A single proline, in a loop between two strands, lay beneath four side chains of the starting binder. It belonged to the target, a DUF985 domain-containing protein from Sphingomonadales, and the binder was a 71-residue minibinder with three helices. Every structure and binding effect described here was predicted by computation, not measured.

Target sequence: MFARHKAREHRQDGGQAMDESARAIVDRLGLAPHPEGGWYRETWRAPAEPGVRTAGTAIHFLLEAGQRSHWHRVDAAEIWLWHAGAPLTLSLADSAAGPVRTVRMGGDVLAGESPQAVVPAHAWQAAAPEGGWTLVSCVVAPGFDFAGFELAPPDWAPAAG

Starting binder: MNKEDKKKKEMYKLLEEILEKMEKEGFSDKAKKALEDFFEESLEFPENFTFEEFEEDMFLLFKYLKSLSKQ

Modelled complex:
């Protein structure tokens, strides 16, 4: 799904403006729009010799209220690290056949929110904030390689199981 | 011409190439608008990405929108 449409600026025709705190974070961290929705910037890429896959990469990633990270998978493990804002629902499936399981990510550890979650290599993943914007980091190990990234078609989701 | 102007020229060239391909492949008006909207939003933050990152994102969006155009 292309969440950017649902979360675009508030307009007289019923669109929504970006939360002022979210915009300030985008400006402060130098985040760029992501084509599937949200805002990101690669903040670290481990040094590697030419032709050798780097040991890891990290990004900052911000999702506005109503945006989502649509179902995708990468050929490496991905660690989500919640930093600020609303809790985040992270959805995972080991294969297209499901089942889908969820992790509620956030800072309230005593209430059962997880500040950290690991998505295994090749597992399908999706994410959406719960009612507000969410700021996370995502670390991929070995490092992110666009050739190993797969975005699902817009209306696709893993089977419920 | 500064680095920012050079990057913008490359961005516009890429946009033209992708829109021409979308036209030839029969993408819907909605798909073309979505790509153009992403391009315009990216122009608001030109210092926040490299051209290579932008190019990858534009091709990712093109591939994603191709499945919308088949519906």
């Amino acid at each position: 799904m292309f969440a950017r449409h649902k979360a675009r600026e508030h307009r007289q025709d019923g669109g929504q403006a970006m939360d002022e705190s979210a915009r300030a974070i985008v400006d402060r961290l130098g985040l760029a729009p992501h084509p599937e929705g949200g805002w990101y910037r690669e903040t670290w890429r481990a040094p590697a010799e030419p032709g050798v896959r780097t040991a890891g990469t990290a990004i900052h990633f911000l999702l506005e209220a109503g945006q989502r990270s649509h179902w995708h998978r990468v050929d490496a493990a991905e660690i989500w690290l919640w930093h600020a804002g609303a809790p985040l629902t992270l959805s995972l499936a080991d294969s297209a056949a499901g089942p889908v399981r969820t992790v509620r990510m956030g800072g309230d550890v005593l209430a059962g929110e997880s500040p950290q979650a690991v998505v295994p290599a090749h597992a399908w993943q999706a994410a959406a904030p719960e009612g507000g914007w969410t700021l996370v980091s995502c670390v991929v190990a070995p490092g992110f390689d666009f050739a190993g990234f797969e975005l699902a078609p817009p209306d696709w989701a893993p089977a419920a199981g | 011409m500064n680095k920012e102007d050079k990057k913008k020229k490359e961005m516009y060239k890429l946009l033209e190439e992708i829109l021409e391909k979308m036209e030839k492949e029969g993408f819907s008006d909605k798909a073309k608008k979505a790509l153009e909207d992403f391009f315009e939003e990216s122009l608001e933050f030109p210092e926040n990405f490299t051209f290579e990152e932008f190019e990858e994102d534009m091709f990712l969006l093109f591939k994603y929108l191709k499945s919308l155009s088949k519906q």

That proline was target P35, and around it sat binder F38 from helix 2 and D57, L60 and L61 from helix 3. To one side, binder E41, F45, N48 and F49 covered the region around target P33 and W39. To the other, helix 3 ran past target F146, F149, L151 and P154. Each step edited the binder and was compared with the baseline, the best design up to that point.

Step 1 changed E to V at position 41 and L to I at position 61, and predicted binding was greatly reduced. Binder E41 had formed a salt bridge with target R8 and rested against P33 and W39, while binder L61 had touched target P35. The variant could not be placed reliably. Losing the charge, or adding two beta-branched residues to helices, may have been responsible.

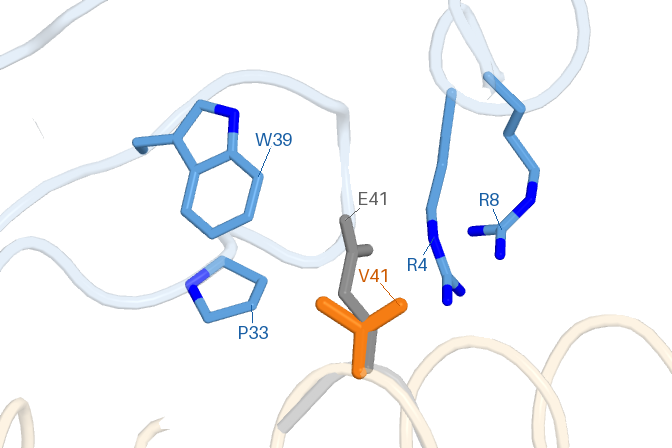
E to V at position 41, with the old side chain gray, the new one orange, and target R4, R8, P33 and W39 blue. In every panel, a dashed line is a polar contact in that particular model; the discussion ignores those that don't recur across predictions.

Step 2 combined D to Q at position 37, E to W at position 56 and L to W at position 61, and ranked far lower. Binder D37 had grazed target R8, and binder E56 and L61 had met target F146 and P35, respectively. No dependable binding mode emerged, perhaps because two tryptophans overcrowded helix 3's contact face.

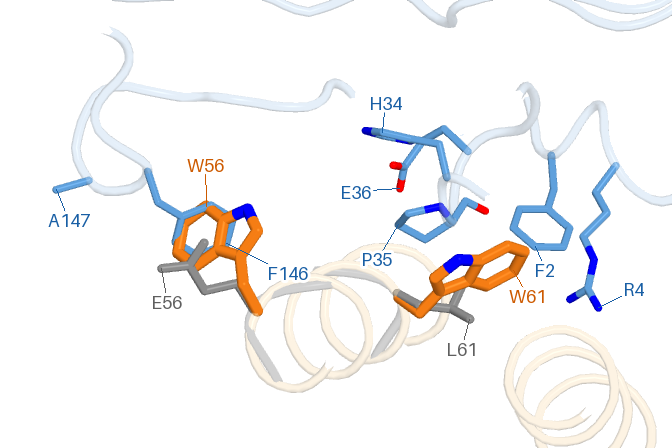
E to W at position 56 and L to W at position 61, near target H34, P35, E36 and F146.

In step 3, F to W at position 45 and Y to F at position 64 had a strongly negative predicted effect. Binder F45, in a loop, had lain against target R23 and W39, and binder Y64 against target L151 and P154. Both edits preserved aromatic character, yet the modelled complex became too uncertain to show what had been lost.

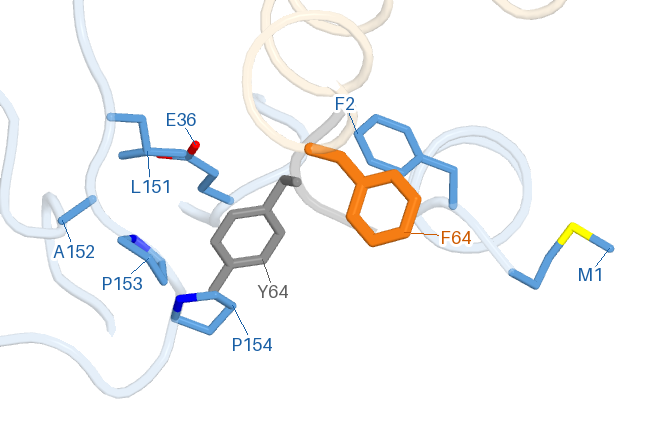
Y to F at position 64, beside target L151, A152, P153 and P154.

Step 4 changed F to H at position 45 and D to N at position 57, and predicted binding was improved. Binder H45 left target R23 and W39 and only brushed D27. Binder N57 kept the contact with target P35 and the hydrogen bond to Y40, and a neutral amide may have been easier to bury there than a charge. The binder also shifted, bringing its Y64 against target H70 and P153 and easing a like-charge approach between its E53 and target E42. Neither edit was tested alone, and both entered the baseline.

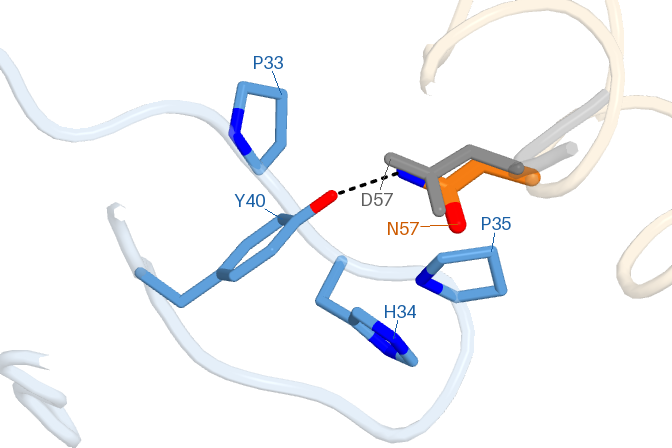
D to N at position 57, with target P33, H34, P35 and Y40.

With E to Y at position 41 and L to Y at position 60, the step 5 design was expected to be a much weaker binder. Binder E41 had leaned on target P33 and W39, and binder L60 had nestled among target P35, F146 and F149. Tyrosine may have been too bulky at either site, though there was no trustworthy complex to inspect.

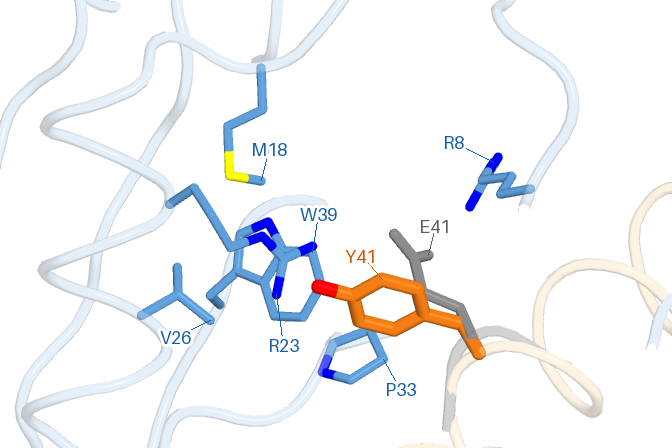
E to Y at position 41, among target R8, R23, P33 and W39.

Step 6 introduced L to P at position 19 and F to V at position 38, and predicted binding was sharply reduced. Binder L19 had no lasting target contact, but proline could have disrupted helix 1. Binder F38 had spanned target P33, H34 and P35, a surface that valine was probably too small to cover. The variant found no convincing placement.

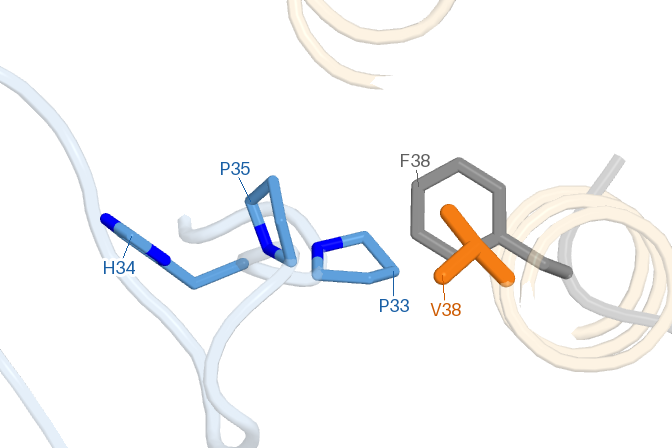
F to V at position 38, facing target P33, H34 and P35.

For step 7, K to E at position 33 and K in place of F at position 59 gave a positive predicted effect. Neither position, in helices 2 and 3 respectively, contacted the target consistently before or after. The binder moved, but the contacts did not explain the gain. Both edits were carried forward.

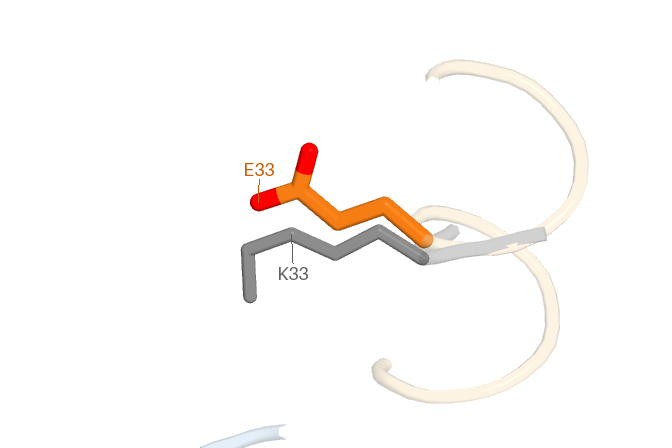
K to E at position 33, with no target residue near enough to draw.

Step 8 changed S to W at position 42 and E to F at position 53, leaving predicted binding essentially unchanged. Both original residues had made only glancing contacts. Binder W42 now covered target A32, P33 and Y40 and hydrogen-bonded to the P33 backbone, while binder F53 met target Y40 and E42. The binder shifted and gained contacts elsewhere, but its N48 lost hydrogen bonds to the backbone of target G30 and L31. Gains and losses may have cancelled, and the baseline stood.

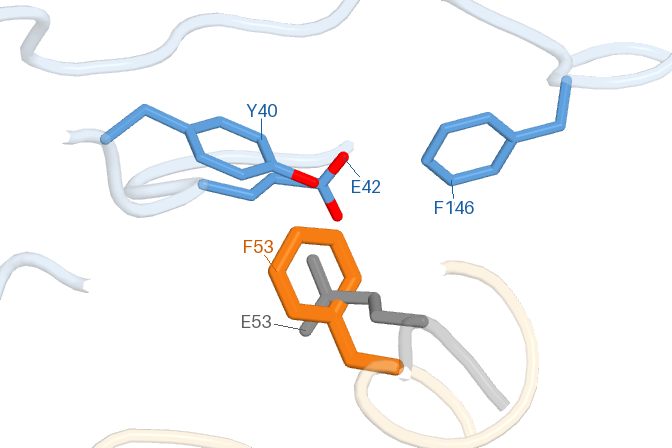
E to F at position 53, alongside target Y40, E42 and F146.

Step 9, with L to E at position 15 and Y to I at position 64, ranked lower. Position 15, in helix 1, lost a faint contact with target R4. Binder Y64 had lain along target L151 through P154, whereas I64, in a shifted complex, met target F2, P35, E36 and L151. Aromatic rings stack well on prolines, so leaving target P153 and P154 was a plausible cost.

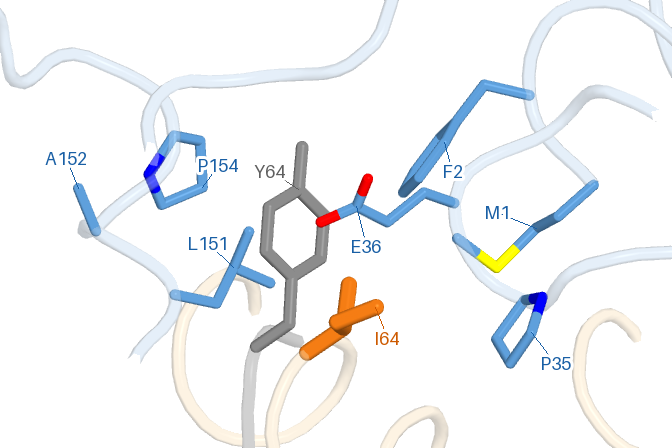
Y to I at position 64, amid target F2, P35, E36, L151 and P154.

Step 10 brought together E to S at position 40, N to M at position 48 and Y to I at position 64, and the predicted effect was strongly negative. Binder E40 had only skimmed target R8. Methionine lacked the amide with which binder N48 had bonded to the backbone of target G30 and L31, and the ring at position 64 was gone again. Without a reliable complex, these remained possible causes.

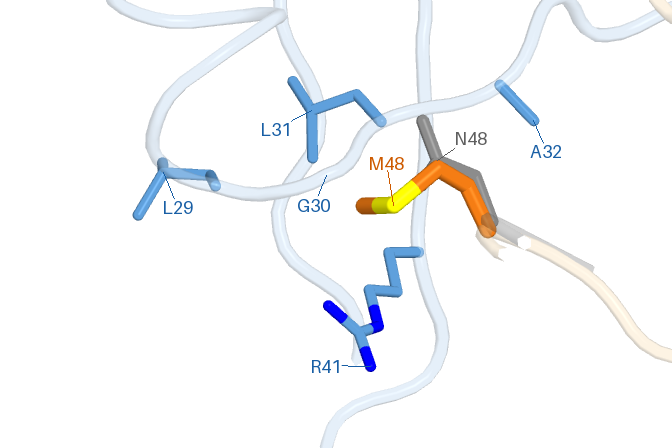
N to M at position 48, next to target G30, L31 and A32.

In step 11, E to Q at position 53 and Y to K at position 64 reduced predicted binding. Binder Q53 stayed at the fringe of target Y40 and E42, much as glutamate had. As the binder shifted, its K64 merely brushed target P35, E36 and P154, suggesting that a flexible, charged chain replaced the ring's broad surface poorly.

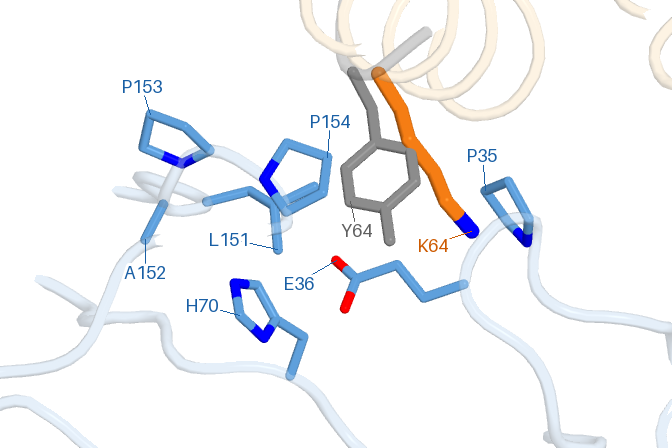
Y to K at position 64, with target P35, E36 and L151 through P154.

Step 12 changed E to F at both positions 53 and 56, and the design ranked far below the baseline. Binder E53 had lightly touched target Y40, E42 and F146, and binder E56 had rested on that same F146. The variant had no well-defined placement. Since binder F53 had been tolerated in step 8, suspicion fell on F56 or on the pairing.

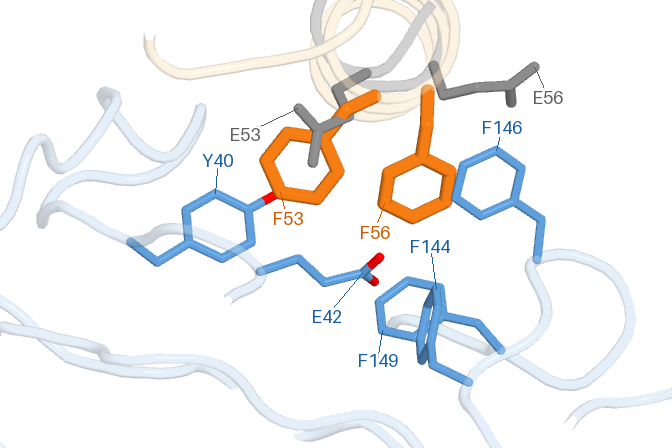
E to F at positions 53 and 56, near target Y40, E42, F144, F146 and F149.

After Y to K at position 12 and E to R at position 40 in step 13, predicted binding was greatly reduced. Position 12 made no persistent contact in either form, and position 40 lost only its light touch on target R8. Added positive charge near a basic target helix may have been unfavorable, but the contacts did not account for so large a drop.

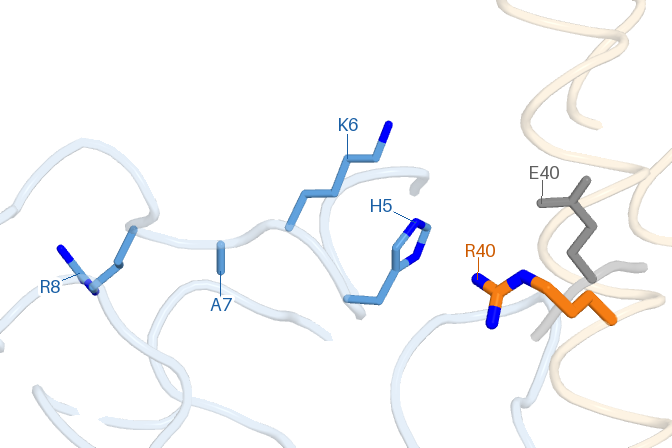
E to R at position 40, by target H5, K6, A7 and R8.

Step 14 paired E to M at position 56 with Y to K at position 64, and was expected to give a weaker binder. Binder M56 kept the contact with target F146. In the shifted complex, binder K64 formed a salt bridge with target E36, which apparently did not repay the lost packing along L151 through P154.

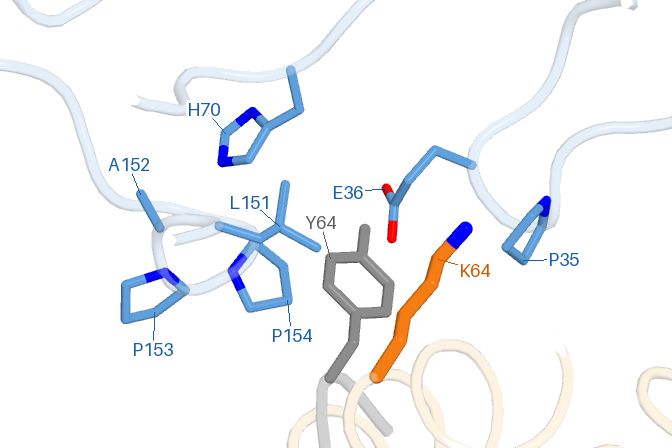
Y to K at position 64, shown with target E36, H70, L151 and P154.

Step 15 changed A to E at position 34, E to D at position 40 and L to M at position 61, and ranked higher. Position 34 still had no consistent contact, binder D40 grazed target A7 and R8, and binder M61 lay on target P35 as leucine had. Extra negative charge near the basic target helix, or methionine's flexibility, might have helped, but the contacts changed too little to say. All three edits joined the baseline.

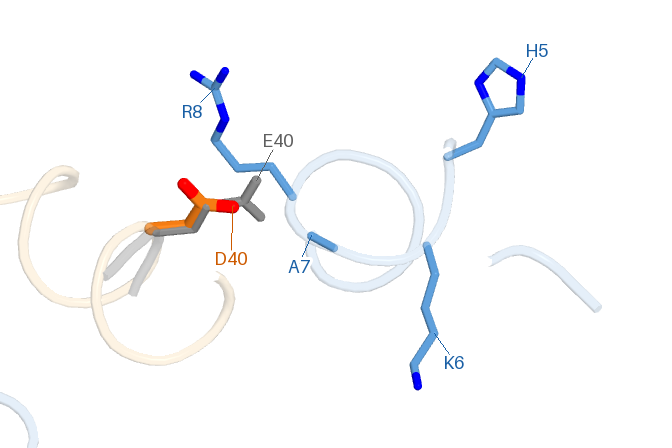
E to D at position 40, by target H5, K6, A7 and R8.

In step 16, L to Y at position 60 and K to V at position 63 had a large negative predicted effect. Binder Y60 kept target F146 and F149 and gained packing and a backbone hydrogen bond at L151, but lost P35. Position 63 remained out of regular contact. The binder shifted and added contacts, including some with target W39, so fitting snugly against P35 may have mattered more than touching additional residues.

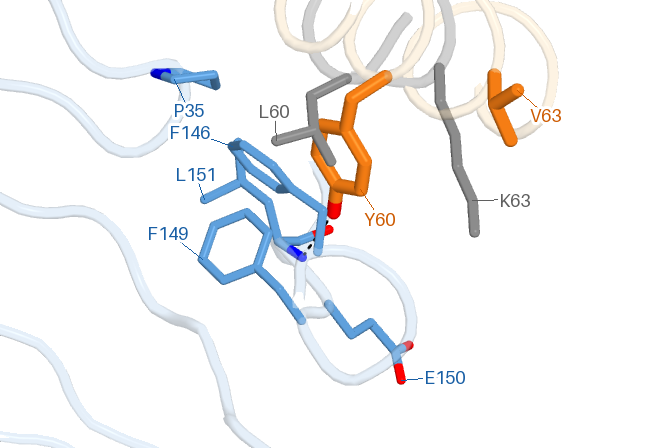
L to Y at position 60 and K to V at position 63, with target P35, F146, F149 and L151.

Step 17 changed N to D at position 48 and L to R at position 60, and ranked far lower. No credible complex was obtained. Aspartate could not donate a hydrogen bond to the backbone of target L31 as asparagine could, and arginine brought a charge to the position facing nonpolar target P35, F146 and F149. Either could have been costly.

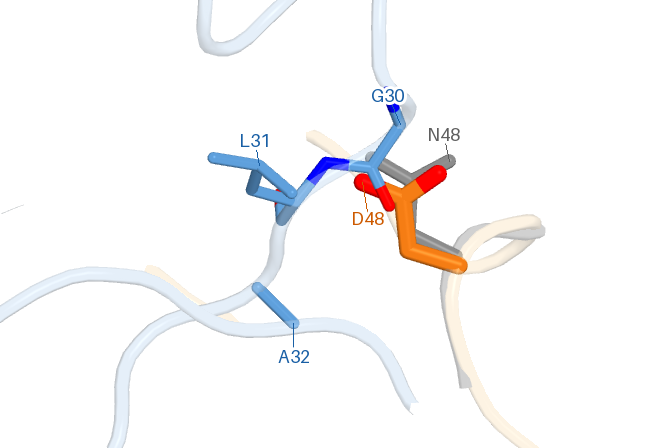
N to D at position 48, beside target G30, L31 and A32.

Step 18 combined Y to K at position 64 with S to L at position 67, and predicted binding was much reduced. Binder K64 touched target L151 and hydrogen-bonded to the P35 backbone, but gave up P153 and P154. Binder L67, like serine, only skimmed those prolines. The binder also shifted and its E56 lost target F146, which may have compounded the loss of the ring.

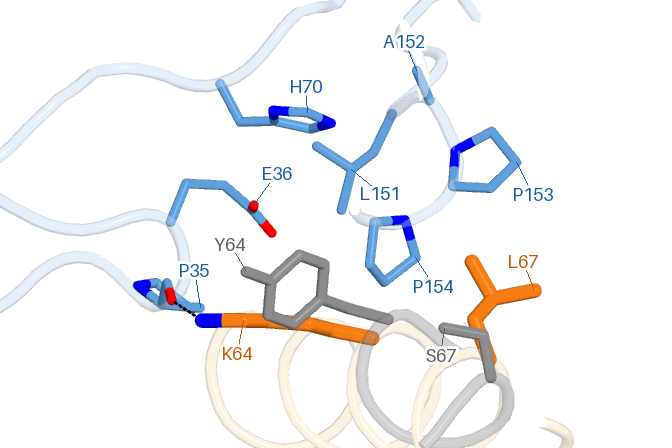
Y to K at position 64 and S to L at position 67, near target P35, L151, P153 and P154.

The best design was the baseline set in step 15, which ranked far higher than the start and had a confidently predicted interface. It carried K to E at position 33, A to E at position 34, E to D at position 40, F to H at position 45, D to N at position 57, F to K at position 59 and L to M at position 61.

Final binder: MNKEDKKKKEMYKLLEEILEKMEKEGFSDKAKEELEDFFDESLEHPENFTFEEFEENMKLMFKYLKSLSKQ

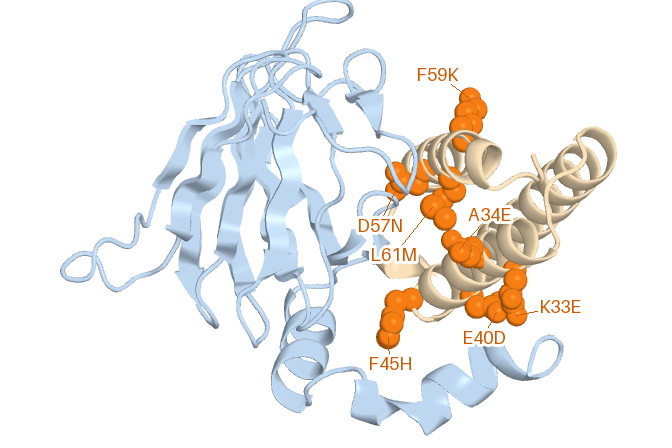
The whole final complex, with the target pale blue, the binder pale orange and side chains that differ from the start as orange spheres.

The predictions favored a binder that enclosed target P35 with closely fitting side chains: an aromatic F38, an aliphatic L60 that also reached target F146 and F149, a flexible nonpolar M61, and a neutral N57 hydrogen-bonded to target Y40. On one flank, they favored binder Y64 lying along target L151, P153 and P154, with binder L68 beside it. On the other, they favored the amide of binder N48 bonded to the backbone of target L31. Binder E41, F49 and E56 rested on target P33, A32 and F146, respectively, and an acidic helix 2 faced the basic target helix, where binder D37 formed a salt bridge with target R11.

The predictions disfavored designs with tyrosine or arginine at binder position 60, aromatic residues at 56, or replacements for F38, E41, N48 or Y64, and new hydrogen bonds or salt bridges did not rescue designs that lost packing on the target's prolines. Because every step combined edits, these preferences remained inferences, best supported at positions 60 and 64, where the pattern recurred with different partners.